Designing a minibinder against CheW

The binder covers a largely hydrophobic patch of CheW, a chemotaxis protein from Bacillaceae, where strands and loops meet the C-terminal region. Structures and effects on binding alike come from computation, not experiment.

Target sequence: MSEAVIDSKQKVIVFKLNQKEYCLSAEYVTAIEKMLHITRVPNMPAFIKGVINLRGIIIPIIDLKQRFGIGDSDHLDSTRIIIVTWDEITVGMIVDEANDVLDIPIEAIEPCPNVAGSIAEEYISGVANIDHRLFILLDLELTIKPPELRKINNGV

Starting 68-residue binder: GDEDEEFAEWILDSVRDILDNLDNYSLEEVEAFFAVFIYLFRALGNEELVEFFRRKLEEVEEKYRRRQ

Backbone model:
């Protein structure tokens, strides 16, 4: 592996939704947990599942499949909660699997086409094709903020 | 902008309904509600409401302790 590739890599956590591989920068991930009991909160958008109590810390939980409009999460033995912190916001994200950590060359990350025609592309900051595997890099800010805030980030 | 204010107003209306009925919920449920509210208002950039919910939660926790 070339020294340039080693010097320009981004460490990511790899997770799966509907058998597709996604990733996000490991710098935002504080923990990966098995499913815990989720206490529901009424009158919230469907993607907000409620909270967990992680060793005395109450953490809000979102269902990424519902957030992206690609289904509902199944609570299987492989299911994980990825705990992230971005800009002082801490939230857990339910994913189908979270089994891998990779170093991705930054130059291997390409912009996602903005005309691909699905809501999921709004949450994508890039893609990387490495060793015949496609990794979809998640835009964490847009994922964890309510939809109306995306207009503010893009607008005035 | 306007859309932040509309979303925040919708959330506040939902929150107000919960606050008016707090006695119908367990402490665990109230803690869950307030954690979600704090997440949402921090995501909206409204630190005043974040602090309001933090203080309100302390008041509710104190009230439940006295009932013990």
């Amino acid at each position: 592996m070339s020294e340039a590739v080693i010097d320009s890599k981004q460490k990511v956590i790899v997770f799966k939704l509907n058998q597709k591989e996604y990733c996000l920068s490991a710098e935002y991930v504080t923990a990966i947990e098995k499913m815990l009991h989720i206490t529901r909160v009424p009158n919230m958008p469907a993607f907000i599942k409620g909270v967990i109590n992680l060793r005395g810390i109450i953490i809000p939980i979102i269902d990424l499949k519902q957030r992206f409009g690609i289904g509902d999460s199944d609570h299987l033995d492989s299911t994980r909660i990825i705990i992230v912190t971005w800009d002082e916001i801490t939230v857990g994200m339910i994913v189908d699997e979270a089994n891998d950590v990779l170093d991705i060359p930054i130059e291997a990350i390409e912009p996602c086409p903005n005309v691909a025609g699905s809501i999921a592309e709004e949450y994508i900051s890039g893609v990387a094709n490495i060793d015949h595997r496609l990794f979809i890099l998640l835009d964490l800010e847009l994922t964890i903020k309510p939809p109306e805030l995306r207009k503010i980030n893009n607008g005035v | 902008g306007d859309e932040d204010e509309e979303f925040a107003e919708w959330i506040l209306d939902s929150v107000r309904d919960i606050l008016d009925n707090l006695d119908n919920y367990s402490l665990e449920e109230v803690e869950a509600f307030f954690a979600v509210f704090i997440y949402l208002f921090r995501a909206l950039g409204n630190e005043e409401l974040v602090e309001f919910f933090r203080r309100k939660l302390e008041e509710v926790e104190e009230k439940y302790r006295r009932r013990q």

Each candidate adds mutations to the incumbent, the best design so far. Mutated residues always belong to the binder, and the residues they touch belong to the target.

Problem. Binder A32, in helix 2, rests on target T39 and V51, and V36 on V41, M44 and I48. What does A32L+V36G do to predicted binding?

Solution. It weakens sharply, and no reliable complex emerges. Leucine may crowd a tight spot, while glycine removes a hydrophobic side chain and can loosen the helix.

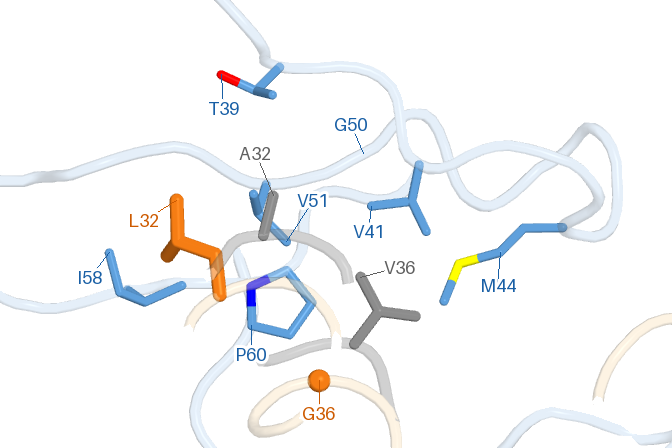
A32L+V36G near target V41, M44 and V51, with old side chains gray, new ones orange and target residues blue. In every panel, a dashed line is a polar contact in that particular model; a bond that most other predictions lack is treated as absent in the text.

Problem. Binder L44, late in helix 2, touches target L149, and A32 touches T39 and V51. Is A32L+L44F bad news for binding?

Solution. Yes, predicted binding suffers badly, leaving the placement uncertain. Both side chains grow, so either may overfill its space.

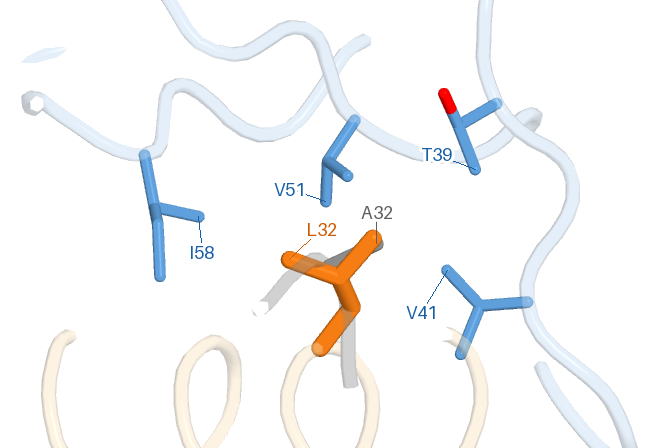
A32L near target T39 and V51.

Problem. In helix 1, binder D4 grazes target E148 and L149, and I18 grazes P42. Is D4N+I18L worth pursuing?

Solution. Not for predicted binding, which hardly changes. N4 skims L149, L18 makes no lasting contact, and binder R42 gains a salt bridge to target E88. These peripheral swaps probably alter too little to matter.

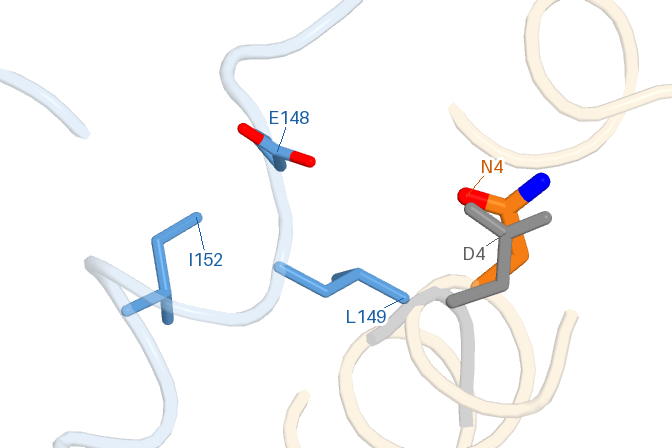
D4N near target E148 and L149.

Problem. Binder E28 brushes target T39, which A32 also touches. Does E28N+A32V undermine the incumbent?

Solution. Yes, predicted binding falls steeply, with no dependable pose. Enlarging A32 is again a suspect, though E28N may contribute.

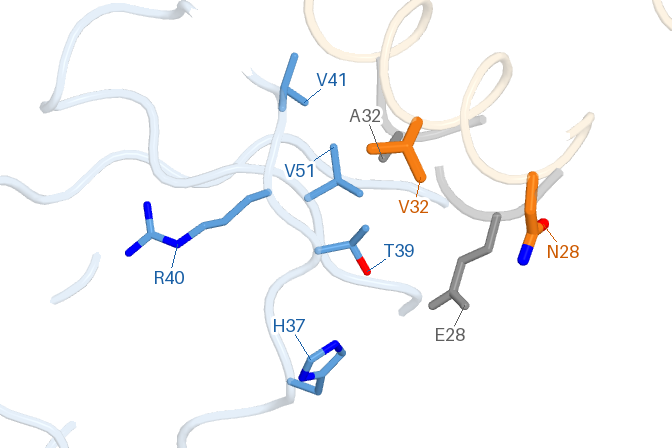
E28N+A32V near target T39 and V51.

Problem. Binder V36 sits against target V41, M44 and I48, and R42 against E88 and I89. Is V36Y+R42Y tighter, looser or the same?

Solution. Much looser, by prediction, and the model finds no convincing arrangement. Tyrosine may be too bulky for valine's niche, but its effect is not isolated.

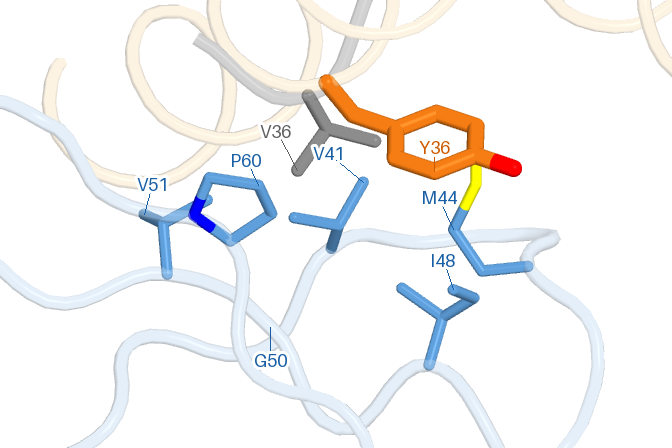
V36Y near target V41, M44 and I48.

Problem. Binder D17 and E28 graze target N43 and T39, respectively. Y39 contacts P60, I89 and I144, hydrogen-bonding to the I144 backbone. True or false: D17Y+E28M+Y39F costs binding.

Solution. True, predicted binding drops. Y17 and M28 find no stable partners. F39 keeps the hydrophobic contacts and adds I62 and V91, but lacks the hydroxyl for the hydrogen bond, a plausible cause.

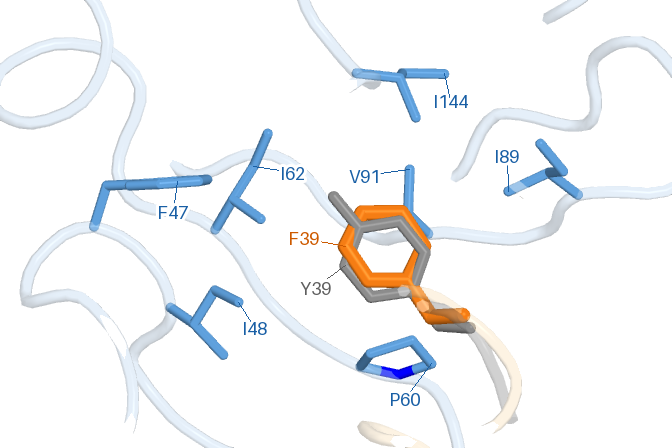
Y39F among target P60, I62, I89, V91 and I144.

Problem. Binder D4 lies lightly against target E148 and L149, E9 has no steady partner, and E31 brushes I58. How does D4A+E9Q+E31R affect binding?

Solution. Predicted binding strengthens, and this candidate becomes the incumbent. A4 settles on target I152, Q9 stays free, and R31 still only brushes I58. The new packing may help, as may shedding negative charge, particularly near target E148.

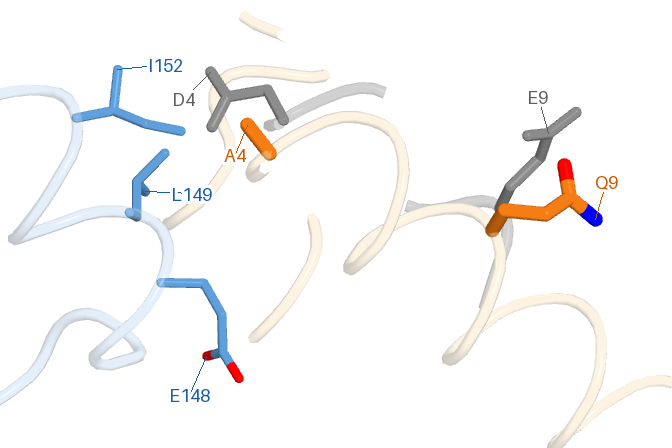
D4A+E9Q, with target E148, L149 and I152.

Problem. Binder F7 contacts target P45, P146 and E148, S14 skims N43 and M44, and R42 meets E88 and I89. Does F7M+S14E+R42K spell trouble?

Solution. Yes, predicted binding declines. K42 forms a salt bridge with E88, but M7 retains only P146, and E14 just skims N43. Lost aromatic packing may outweigh the charge pairing.

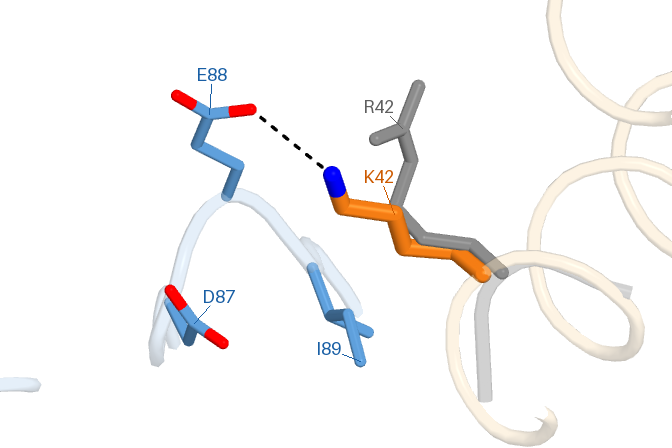
R42K near target E88 and I89.

Problem. Binder E3 grazes target E148 and K151, F33 covers V41 and P42, and L40 touches I48. Does E3N+F33D+L40I merit pursuit?

Solution. No, it is predicted to bind far worse, without a trustworthy pose. Aspartate's charge sits close to the backbone and may be hard to accommodate here, while isoleucine's branching could disturb packing on I48.

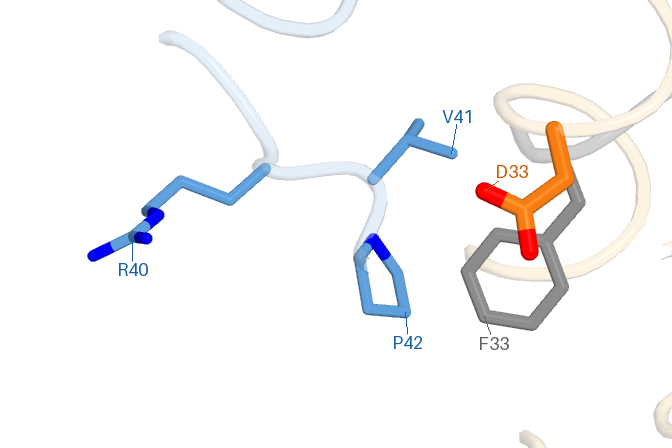
F33D near target V41 and P42, with the variant overlaid on the incumbent's pose.

Problem. Binder S14 brushes target N43 and M44, and A43 rests on K145. Does S14E+A43V erode what the incumbent does well?

Solution. Yes, the predicted loss is large. E14 only brushes N43. V43 adds L149, but binder F7 loses target P146 and E148, and binder W10 loses target P45. The extra bulk may displace helix 1.

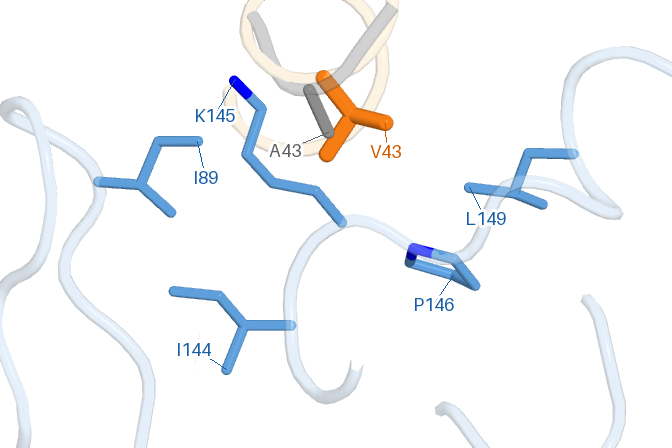
A43V near target K145 and L149.

Problem. Binder F33 lies on target V41 and P42, while G45, in the loop after helix 2, has no regular partner. What is the verdict on F33R+G45E: tighter, looser or the same?

Solution. Tighter, by prediction, making it the new incumbent. R33 keeps P42, and E45 forms a salt bridge with K145. The pose shifts: binder A4 gains target K151, and binder F7 trades P146 and E148 for M44 and I152. The bridge and repacking plausibly both help, and arginine's long stem may partly replace the ring.

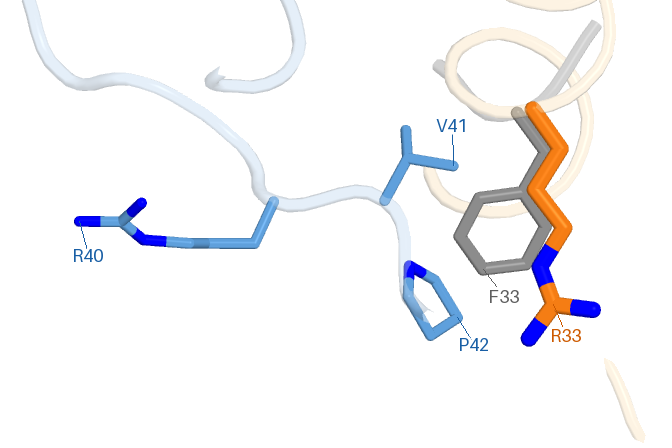
F33R near target V41 and P42.

Problem. Binder W10 now covers target P42, N43 and M44, and R42 touches I89. True or false: W10M+R42F sacrifices binding.

Solution. True, predicted binding decreases. F42 reaches W86, I89, I144 and K145, but M10 merely grazes N43, and other helix 1 contacts disappear. Tryptophan's broad ring probably helps seat that helix.

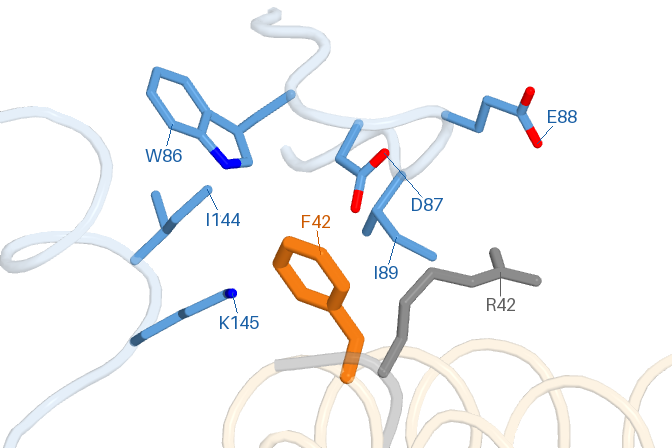
R42F near target W86, I89, I144 and K145.

Problem. Binder L12 in helix 1 and L49 in helix 3 both touch target V156, while E45 pairs with K145. What follows from L12Y+E45I+L49I?

Solution. Predicted binding becomes much weaker, and the pose is unresolved. Isoleucine cannot make the salt bridge, and reshaping both leucines may spoil the fit around V156.

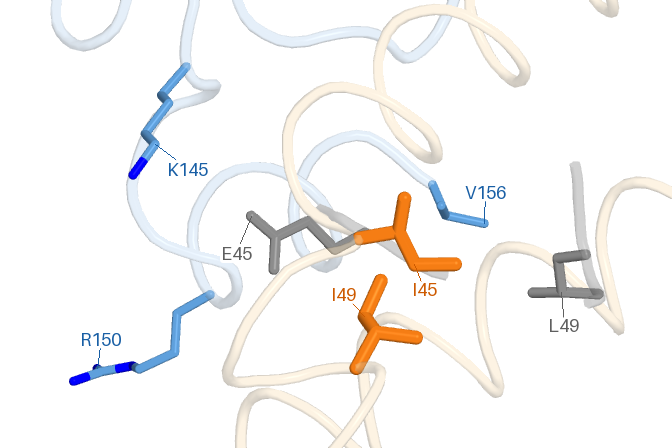
E45I+L49I near target K145 and V156.

Problem. Binder R31 rests on target I58 and A43 on K145. Y39 contacts I48, P60 and I62 as well as I89, and bonds to the I144 backbone. Is R31F+Y39L+A43W bad news?

Solution. Yes, predicted binding plunges, with no credible complex. Leucine gives up the ring and hydrogen bond, and tryptophan probably crowds alanine's site.

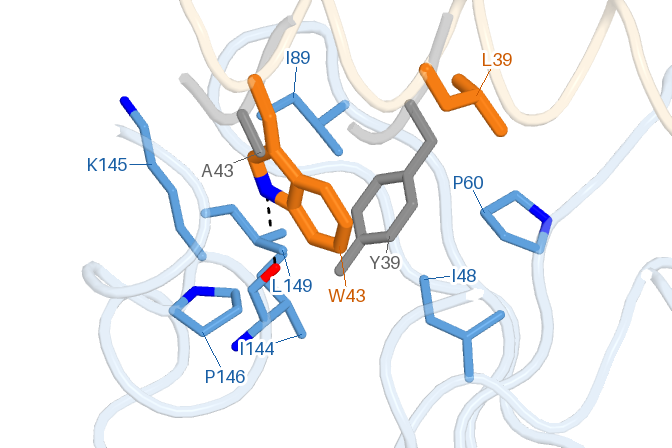
Y39L+A43W near target P60, I144 and K145.

Problem. Binder R31 touches target I58, L40 touches I48, and E45 pairs with K145. Is R31H+L40A+E45D worth taking further?

Solution. No, it is expected to bind far worse. The pose shifts, and although H31 keeps I58, A40 loses I48. D45 loses its bridge and lies near the like-charged target D87. Both shortened side chains may simply lack the reach.

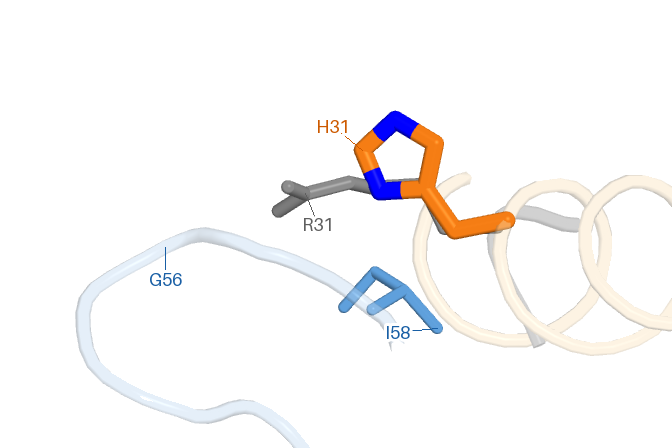
R31H near target G56 and I58.

Problem. Binder A8 meets target I152 and G155, L12 meets V156, and A32 meets V51. Does A8M+L12Q+A32V undercut the incumbent?

Solution. Yes, predicted binding drops greatly. M8 keeps only I152, and polar Q12 leaves V156. V32 stays on V51, but binder E28, R33 and V36 lose target T39, P42 and V41, respectively, suggesting that valine props helix 2 away.

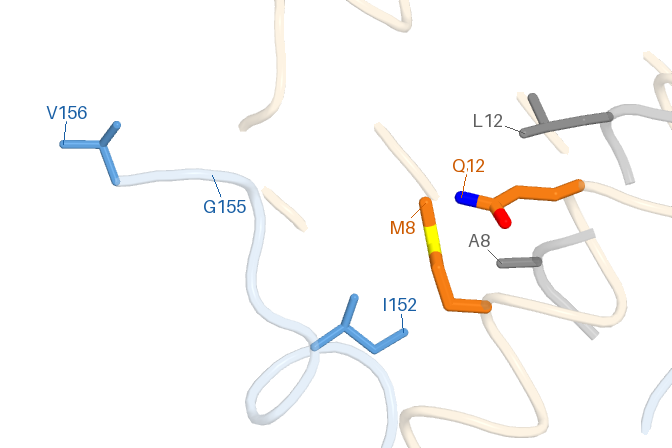
A8M+L12Q near target I152, G155 and V156.

Problem. Binder L12 and F41 touch target V156, with F41 also on I152. L44 contacts L149, R150 and I152, and its backbone hydrogen-bonds to N153. Is L12I+F41I+L44H tighter, looser or unchanged?

Solution. Far looser, in the model. I12 and I41 lose their hold, and H44 retains only L149. The hydrophobic cradle for the target's C-terminal region seems to come apart.

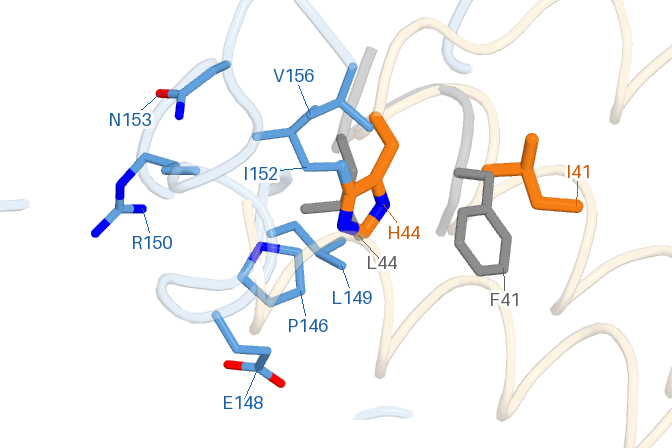
F41I+L44H near target L149, I152 and V156.

Problem. Binder A43 rests on target K145, and L44 against L149, R150, I152 and N153. True or false: A43V+L44M gives up binding.

Solution. True, predicted binding falls. V43 adds P146 and L149, but M44 touches only N153, and binder A4 and A8 lose contacts. Again, bulk at position 43 may dislodge helix 1, though L44M could share responsibility.

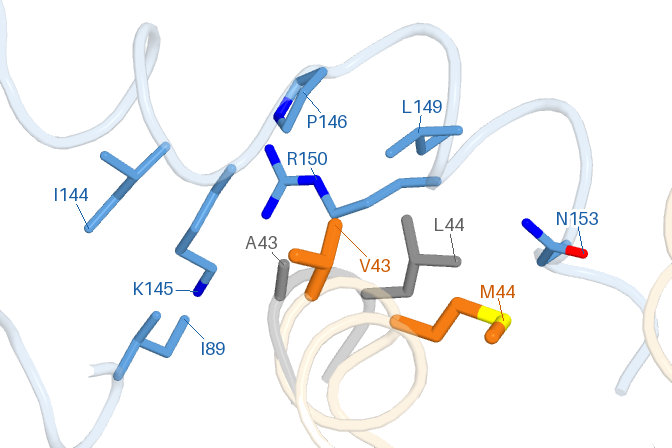
A43V+L44M near target K145, L149 and N153.

The best design overall carries D4A+E9Q+E31R+F33R+G45E. It is predicted to bind far better than the start, with a confidently modelled interface.

Final sequence: GDEAEEFAQWILDSVRDILDNLDNYSLEEVRARFAVFIYLFRALENEELVEFFRRKLEEVEEKYRRRQ

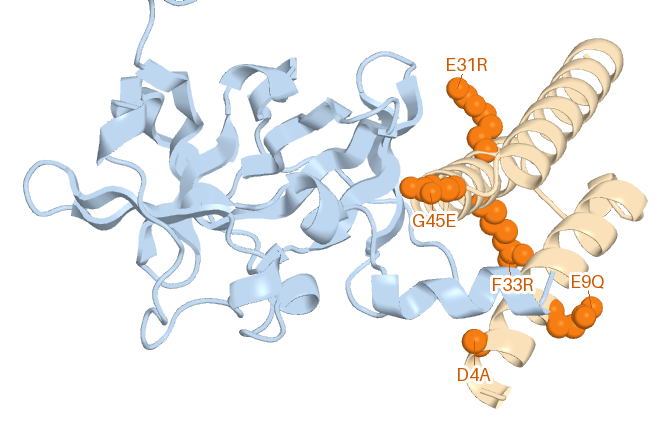
The final complex, with the target pale blue, the binder pale orange and side chains changed from the start as orange spheres.

Because mutations come in groups, the lessons for individual positions are inferences. The predictions favor a closely fitted helix 2: alanine at binder positions 32 and 43, V36 and L40 against target I48, and Y39 combining ring packing with a hydrogen bond to the target I144 backbone. They favor aromatic binder F7 and W10 over the target's P42 to P45 loop, and binder A4, A8, L12, F41, L44 and L49 around its C-terminal region. At the edge, they favor a glutamate at binder position 45 that reaches target K145, and accept arginine at 31 and 33.

The predictions argue against enlarging binder A32 or A43, trimming the aromatic anchors, reshaping the interface leucines, or gaining a local contact at the expense of packing elsewhere.